Mutating a nanobody against the flagellar protein FliS

The target is FliS from Cellvibrionaceae: MGVQQTQAAVSMAKAGDDISPHQVISLLLEGALERIHQAKRSLENSDQENFDLLVLKTIGILNGLRASLNFEQGGEIATNLDALYDYVAAQLQTAPDEDKLVEASALLSQVKSGWDGIAPSAN

The starting nanobody, numbered sequentially along its chain: QVQLVESGGGLVQAGGSLRLSCAASGSIFRVFVMGWYRQAPGKQRELVAAIDSKGGTHYADSVKGRFTLSRDNAKNTVYLQMNSLKPEDTAVYYCNVEFPREYWGQGTQVTVSS

A model of the two together, with the target as the first chain:
């Protein structure tokens, strides 16, 4: 049972020329995880400017993931993912610290594992 | 093809102002962070400002209080208002979107004379 792809994900794939809609979502999840990892390192290095930028970028990716959800085809799964992405974004907007970054990473890793385990659909 | 088109650069006296524009092809880019970077001769490219889809902004310390980034979602365009320009602001300014892949404009030259 696969997660349905939205018109937003299809549009992002077309803008990228060589990226399938399934791969767009995988890249967004990977990009968010990488930015969270870099944000944790920025905290360790007391680099507040880079930390703030990485948090802003992570939230931007979460907004892209939310825009890609297909509520008509995805039903409860799409609704649950939307709530999860909203929760993570809210945690990162409110006094983010290492614990919130670890939780965000754990939640998004589970989503990515599930997404990457689904065979890409034909266009 | 994804395109980011910068405009508004030029020559200006110190203390002056310029407004840079970056128009993105397609509305999809308004959901991601858009940013301005600059590169002076012999230096590495550095962040100037970034703006998310909800209007949240981040500025490099060197430009805080002088530069203002805004976006017009109807035109799929971000604007960088640069005030109180200094010779140190002389650089090529690049518009950027990082997702789903990294996209850069061709750059627009800003030259601030003393």
């Amino acid at each position: 049972m696969g997660v349905q792809q939205t018109q937003a994900a299809v549009s992002m794939a077309k803008a990228g020329d060589d990226i399938s809609p399934h791969q767009v979502i995988s890249l967004l999840l990977e990009g968010a995880l990488e930015r969270i990892h870099q944000a944790k390192r920025s905290l360790e290095n007391s680099d507040q400017e880079n930390f703030d930028l990485l948090v802003l970028k992570t939230i931007g990716i979460l907004n892209g993931l939310r825009a890609s959800l297909n509520f008509e085809q995805g039903g409860e799964i799409a609704t649950n993912l939307d709530a999860l992405y909203d929760y993570v974004a809210a945690q990162l907007q409110t006094a983010p610290d290492e614990d919130k970054l670890v939780e965000a990473s754990a939640l998004l890793s589970q989503v990515k594992s599930g997404w990457d385990g689904i065979a890409p659909s034909a266009n | 093809q994804v395109q980011l088109v910068e405009s508004g650069g030029g020559l200006v006296q110190a203390g002056g102002s310029l407004r840079l524009s970056c128009a993105a092809s397609g509305s999809i880019f308004r959901v991601f962070v858009m940013g301005w970077y600059r590169q002076a001769p012999g230096k590495q490219r550095e962040l100037v400002a970034a703006i998310d889809s909800k209007g949240g902004t981040h500025y490099a310390d060197s430009v805080k209080g002088r530069f203002t980034l805004s976006r017009d979602n109807a035109k799929n365009t971000v604007y960088l208002q640069m005030n109180s320009l200094k010779p140190e602001d002389t650089a090529v300014y690049y518009c950027n979107v990082e997702f789903p892949r990294e996209y850069w404009g061709q750059g627009t030259q800003v030259t601030v004379s003393s």

All structures and binding effects here are computed predictions, and none is an experimental measurement.

1. We begin with F99I in the nanobody's CDR3, where the phenylalanine rests against target L28, G31, R35 and I61. Predicted affinity is much lower than for the starting design, which remains our reference, the best design so far. The mutant has no reliable docked position. Isoleucine is also hydrophobic, but it probably cannot cover the same surface as a broad, flat ring.

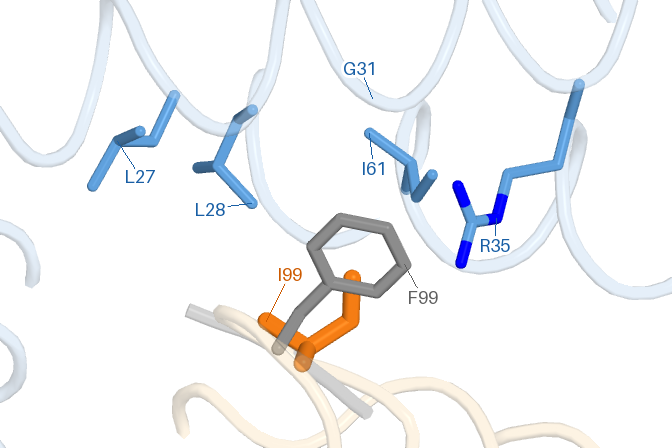
F99I, overlaid on the earlier pose near target L28, G31, R35 and I61, with the old side chain gray, the new one orange and target residues blue. Each close-up shows one of several predicted models, with close polar atoms joined by dashes; the description keeps to bonds found in a majority of the models.

2. K54L replaces a CDR2 lysine that sits close to another positive charge, target R66. Predicted affinity is about the same, so we keep the reference. The leucine meets target N63 and A67, but the nanobody shifts, and its Y37 loses a hydrogen bond to target K57. The gains and losses may simply cancel.

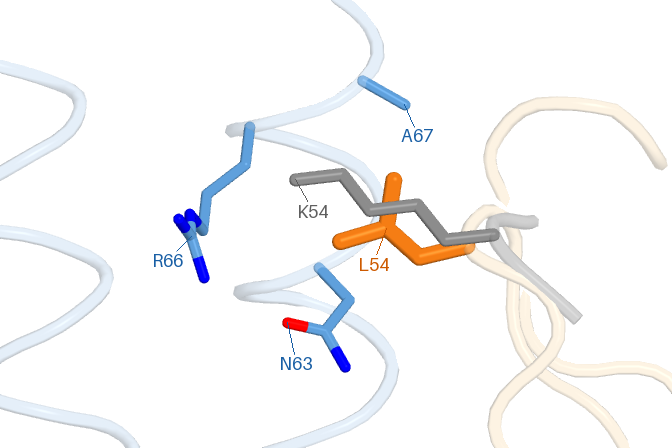
K54L beside target N63, R66 and A67, with the old binder overlaid on the new pose.

3. This mutant combines F32N, F99A and Y103W. In CDR1, F32 touches target M12, L28 and G64; in CDR3, F99 covers the patch around target L28 and I61, while Y103 grazes target A15 and G16. It comes out behind in the prediction and is dropped. The pose moves, A99 reaches only target I61, and neither N32 nor W103 holds a steady contact. Removing two contacting rings is a plausible cause, though we cannot separate the three mutations.

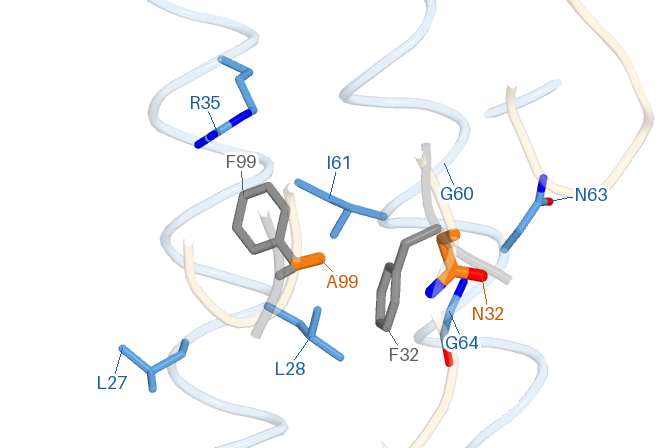
F99A and F32N, with target residues including L28, R35, I61 and G64.

4. Now take D52S, at a CDR2 aspartate that lies against target L56. The mutation is predicted to weaken binding, and we discard it. No dependable pose emerges. Serine is small and polar, so it may offer the target's leucine even less to lean on.

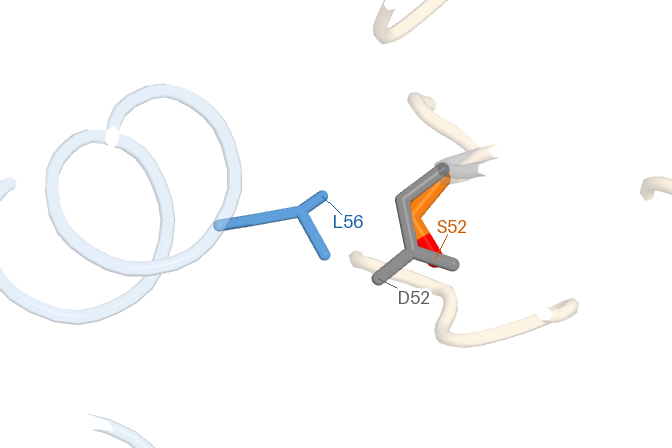
D52S next to target L56.

5. D52I changes that same aspartate beside target L56. The mutant comes out ahead in the prediction and becomes the reference. Isoleucine keeps L56 and also reaches target I59 and G60. This stretch of helix is nonpolar, and glycine leaves room for a neighbor, so a bulky hydrophobic group likely suits it better than a charge. Elsewhere, nanobody R101 gains a salt bridge to target D17, while CDR1 loses touch with target M12.

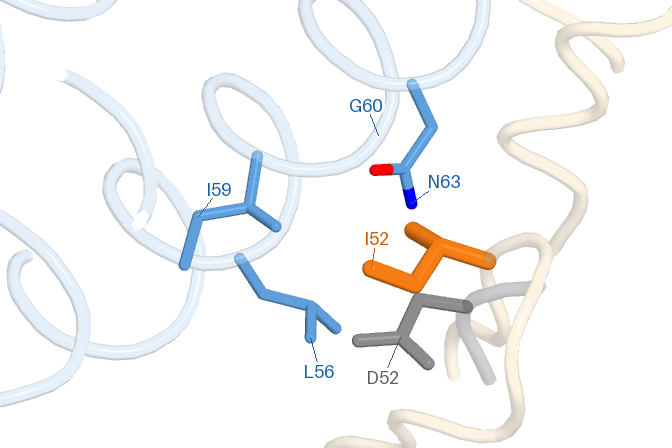
D52I with target L56, I59, G60 and N63.

6. Next come F29L, I52T and H58N together. In CDR1, F29 touches target A15 and V24; in CDR2, I52 covers target L56, I59 and G60, and H58 meets target E49, D52 and L53. Predicted affinity is far lower, and the reference stands. In a shifted pose, L29 only brushes target I19, T52 loses target I59, and N58 touches just target L56. All three side chains are smaller, and any of them could contribute to the loss.

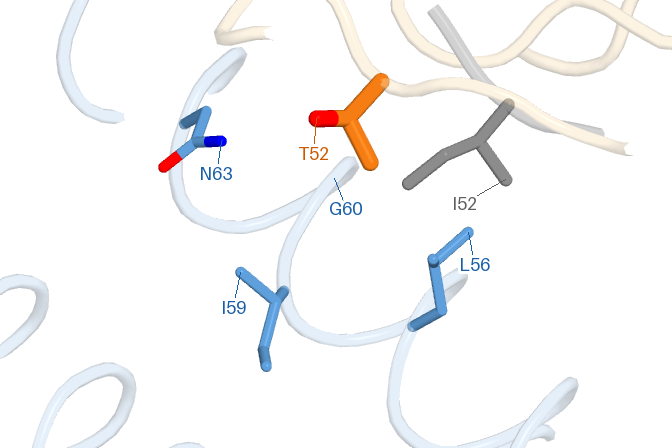
I52T, one of the three mutations, with target L56, I59, G60 and N63.

7. T57S removes a methyl group from a CDR2 residue that hardly touches target L56. The prediction comes out about level, so T57 stays. Serine makes the same faint contact, which suggests the methyl contributes little. Nanobody K54 gains a backbone hydrogen bond to target N63 and F99 loses target G31 and R35, with no clear net effect.

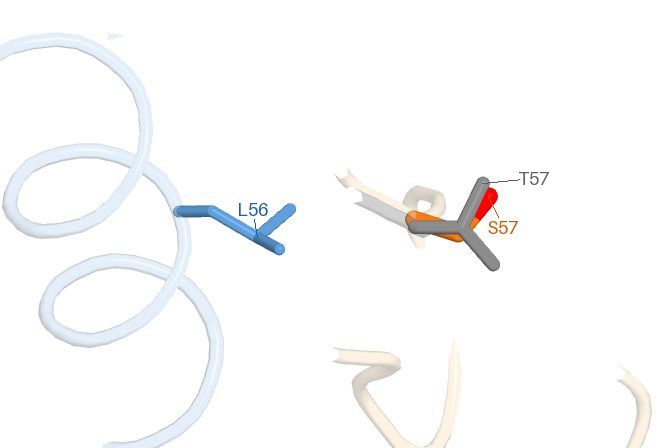
T57S near target L56.

8. With A50K, we change a CDR2 alanine in faint contact with target L53 and L56. This is predicted to weaken binding greatly, and we keep the alanine. The nanobody docks in a different way, with the lysine forming a salt bridge to target E76. A long, charged side chain probably cannot fit beside the two leucines, and the new salt bridge does not appear to compensate.

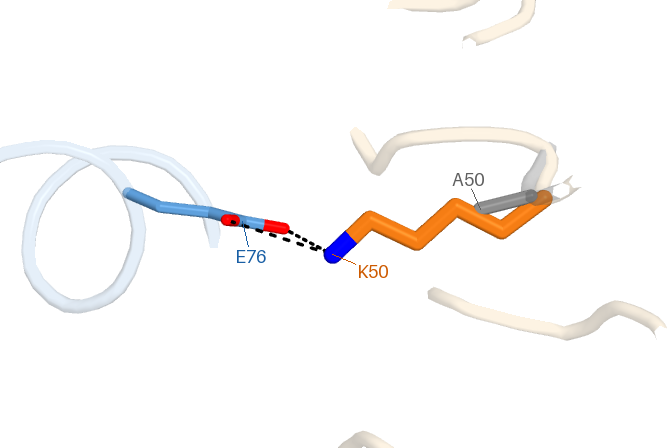
A50K and target E76, with the old binder overlaid on the new pose.

9. R101P replaces the CDR3 arginine that pairs with target D17 and lies against target I19. The mutant comes out behind in the prediction and is set aside. Proline makes no lasting contact, the pose shifts, and nanobody F99 loses target G31, R35 and I61. The missing salt bridge is one likely cost, and proline may also reshape the loop.

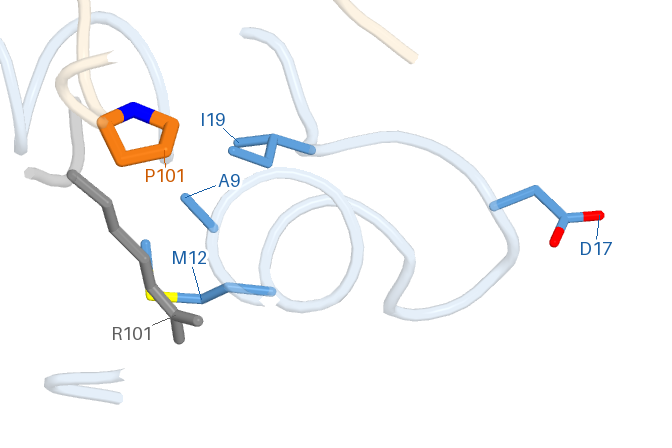
R101P with target A9, M12, D17 and I19.

10. Here is I52T alone, at the isoleucine covering target L56, I59 and G60. Predicted affinity is much lower, so I52 stays. Threonine retains only target L56, and nanobody R101 loses its salt bridge to target D17. Both side chains branch in the same place, but threonine is shorter and carries a hydroxyl, so nonpolar bulk seems to be what counts. This mutation alone could account for the drop in mutant 6.

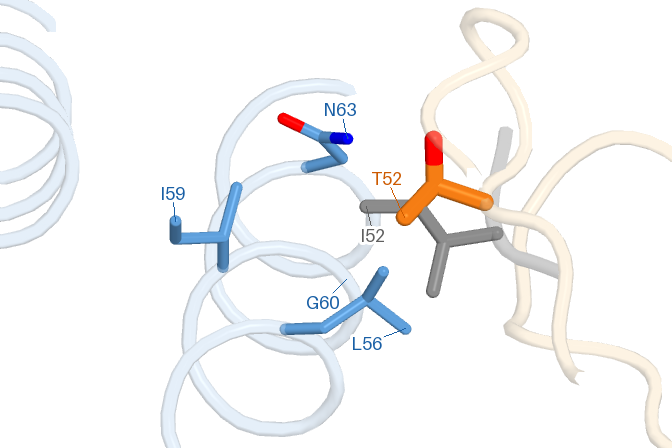
I52T on its own, with target L56, I59, G60 and N63.

11. R101H returns us to the arginine that contacts target D17 and I19. It is predicted to weaken binding, and the reference is unchanged. Histidine, shorter and mostly uncharged, holds neither partner. Taken with the proline mutant, this suggests that arginine's reach and charge are useful in this pose.

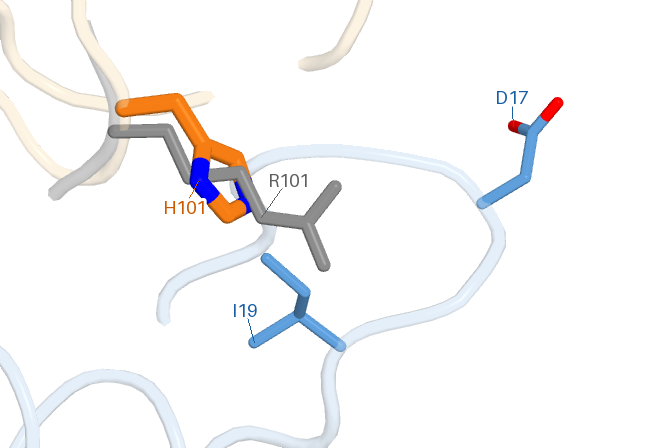
R101H beside target D17 and I19.

12. Now we combine F32P, H58L and P100V. In this reference, F32 has no stable target contact, H58 touches target E49, D52 and L53, and CDR3's P100 touches target V24 and L27. Predicted affinity is higher, and all three mutations go forward in the new reference. With the pose adjusted, P32 settles on target G60 and I61, L58 keeps target D52 and L53, and V100 adds target L28 to the proline's partners. A better nonpolar fit may outweigh the loss of nanobody D61's hydrogen bond to target E49 and of F99's contacts with target G31 and R35. We cannot credit any one mutation.

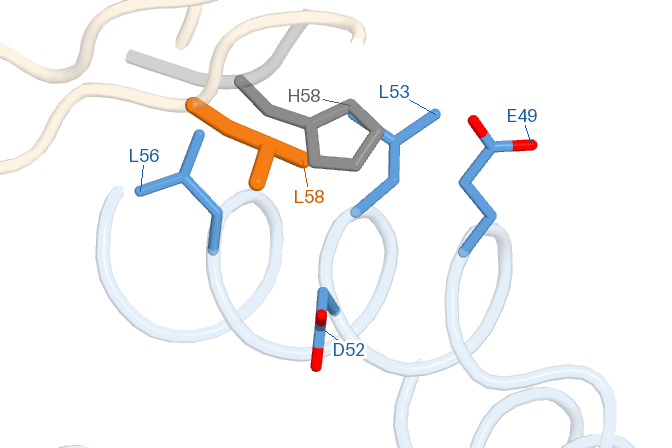
H58L, one of the three mutations, with target E49, D52, L53 and L56.

13. This mutant carries P32F, I52D and R101P. P32 rests on target G60 and I61, I52 covers target L56, I59 and G60, and R101 now only grazes target I19. The combination comes out behind in the prediction, so we keep the reference. The pose shifts and F32 adds target M12, L28 and G64, but the aspartate at 52 holds only target L56, and P101 has no steady partner. Giving up I52 is a likely cost, given mutant 5, although it is not isolated here.

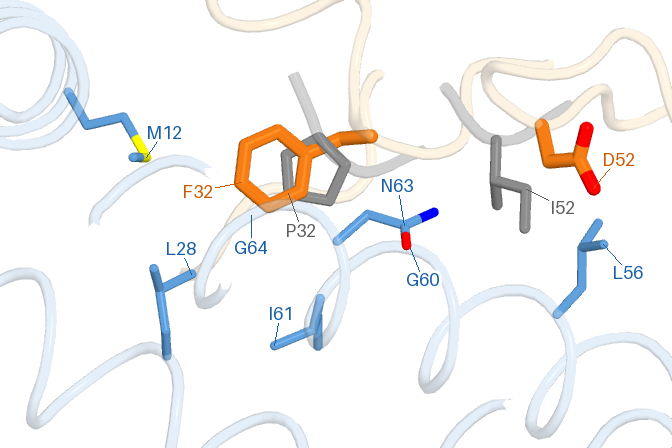
P32F and I52D, with target residues including M12, L28, L56, G60 and I61.

14. A50S, I52T and L58M all fall in CDR2. A50 brushes target L53 and L56, I52 sits on its patch around target I59, and L58 meets target D52 and L53. Together they are predicted to weaken binding sharply, and none is kept. Serine remains in faint contact, methionine adds target E49, and threonine again misses target I59. Because I52T was costly alone, it is the main suspect, and we learn little about the other two.

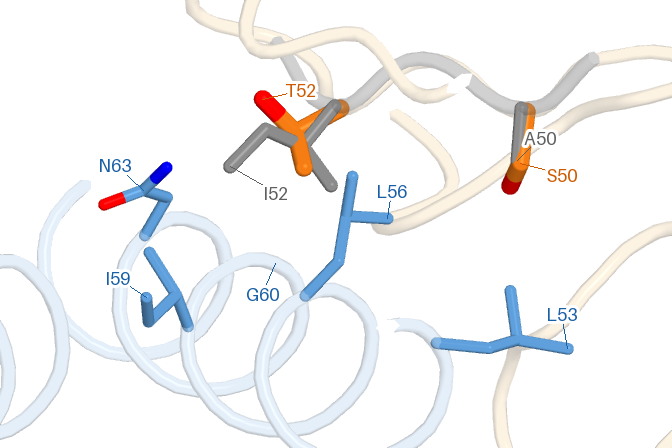
I52T and A50S with target L53, L56, I59, G60 and N63.

15. I28R alters a CDR1 isoleucine at the edge of the interface, in slight contact with target K14. Predicted affinity is essentially unchanged, and I28 stays. The arginine finds no regular partner, so this position probably contributes little in the current pose.

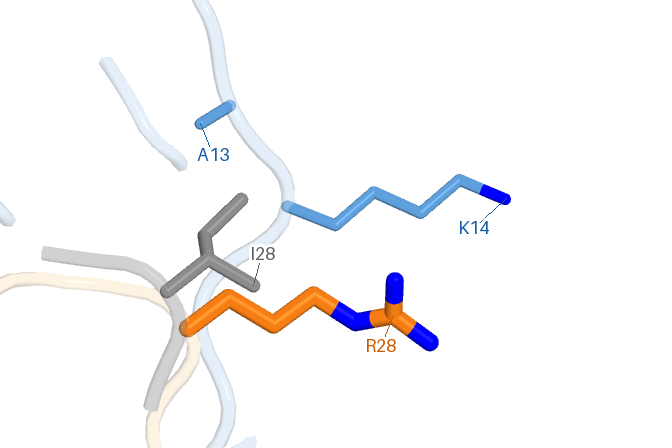
I28R near target A13 and K14.

16. E98L replaces a CDR3 glutamate that forms salt bridges with target R35 and K57. The mutation is predicted to strengthen binding, and it enters the reference. Leucine lies against R35 and K57 and reaches target I61. As the pose shifts, nanobody E102 pairs with target R35, and nanobody Q1 makes a backbone hydrogen bond with target G16. Arginine and lysine have long hydrocarbon stems, so leucine can plausibly nestle against them while another glutamate takes over the charge pairing.

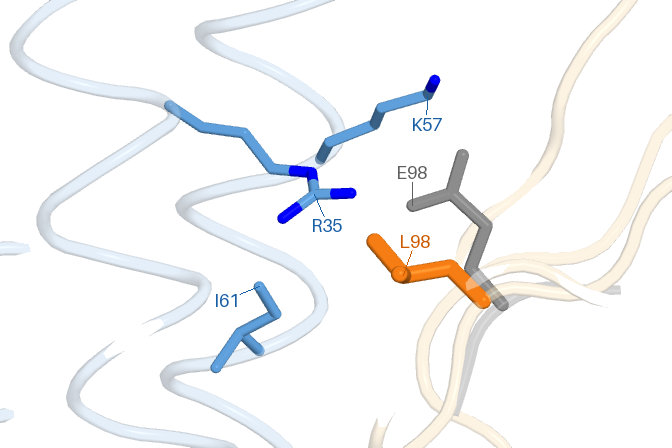
E98L with target R35, K57 and I61.

The best design overall is mutant 16, which carries F32P, D52I, H58L, E98L and P100V. Its predicted affinity is much higher than that of the starting nanobody, and its interface is modelled with confidence.

Its sequence is: QVQLVESGGGLVQAGGSLRLSCAASGSIFRVPVMGWYRQAPGKQRELVAAIISKGGTLYADSVKGRFTLSRDNAKNTVYLQMNSLKPEDTAVYYCNVLFVREYWGQGTQVTVSS

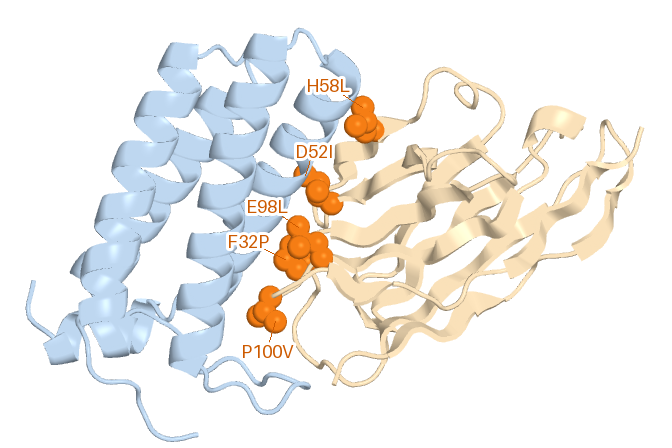
The whole final complex, with the target pale blue, the nanobody pale orange and side chains that differ from the start as orange spheres.

So what does FliS want from a binder? The predictions favor nonpolar side chains along its helices. The clearest case is nanobody position 52, where isoleucine covers target L56, I59 and G60. In CDR3, they favor leucine at 98, against target R35, K57 and I61, and an aromatic ring at 99, which ends up on target V24 and L28. P32 on target G60 and I61, L58 on target D52 and L53, and V100 on target V24 and L27 are favored as a group. The nanobody's V33 and L47 add contacts with target K57 and L53, respectively.

Charge seems useful where it has a partner, as nanobody E102 does in target R35 and K57. Arginine is preferred at 101 while it reaches target D17, though that contact is absent from the final interface. The substitutions tried at nanobody positions 28, 54 and 57 make little predicted difference. The predictions argue against small polar or acidic residues at 52, lysine in place of the small A50, and giving up the ring at 99.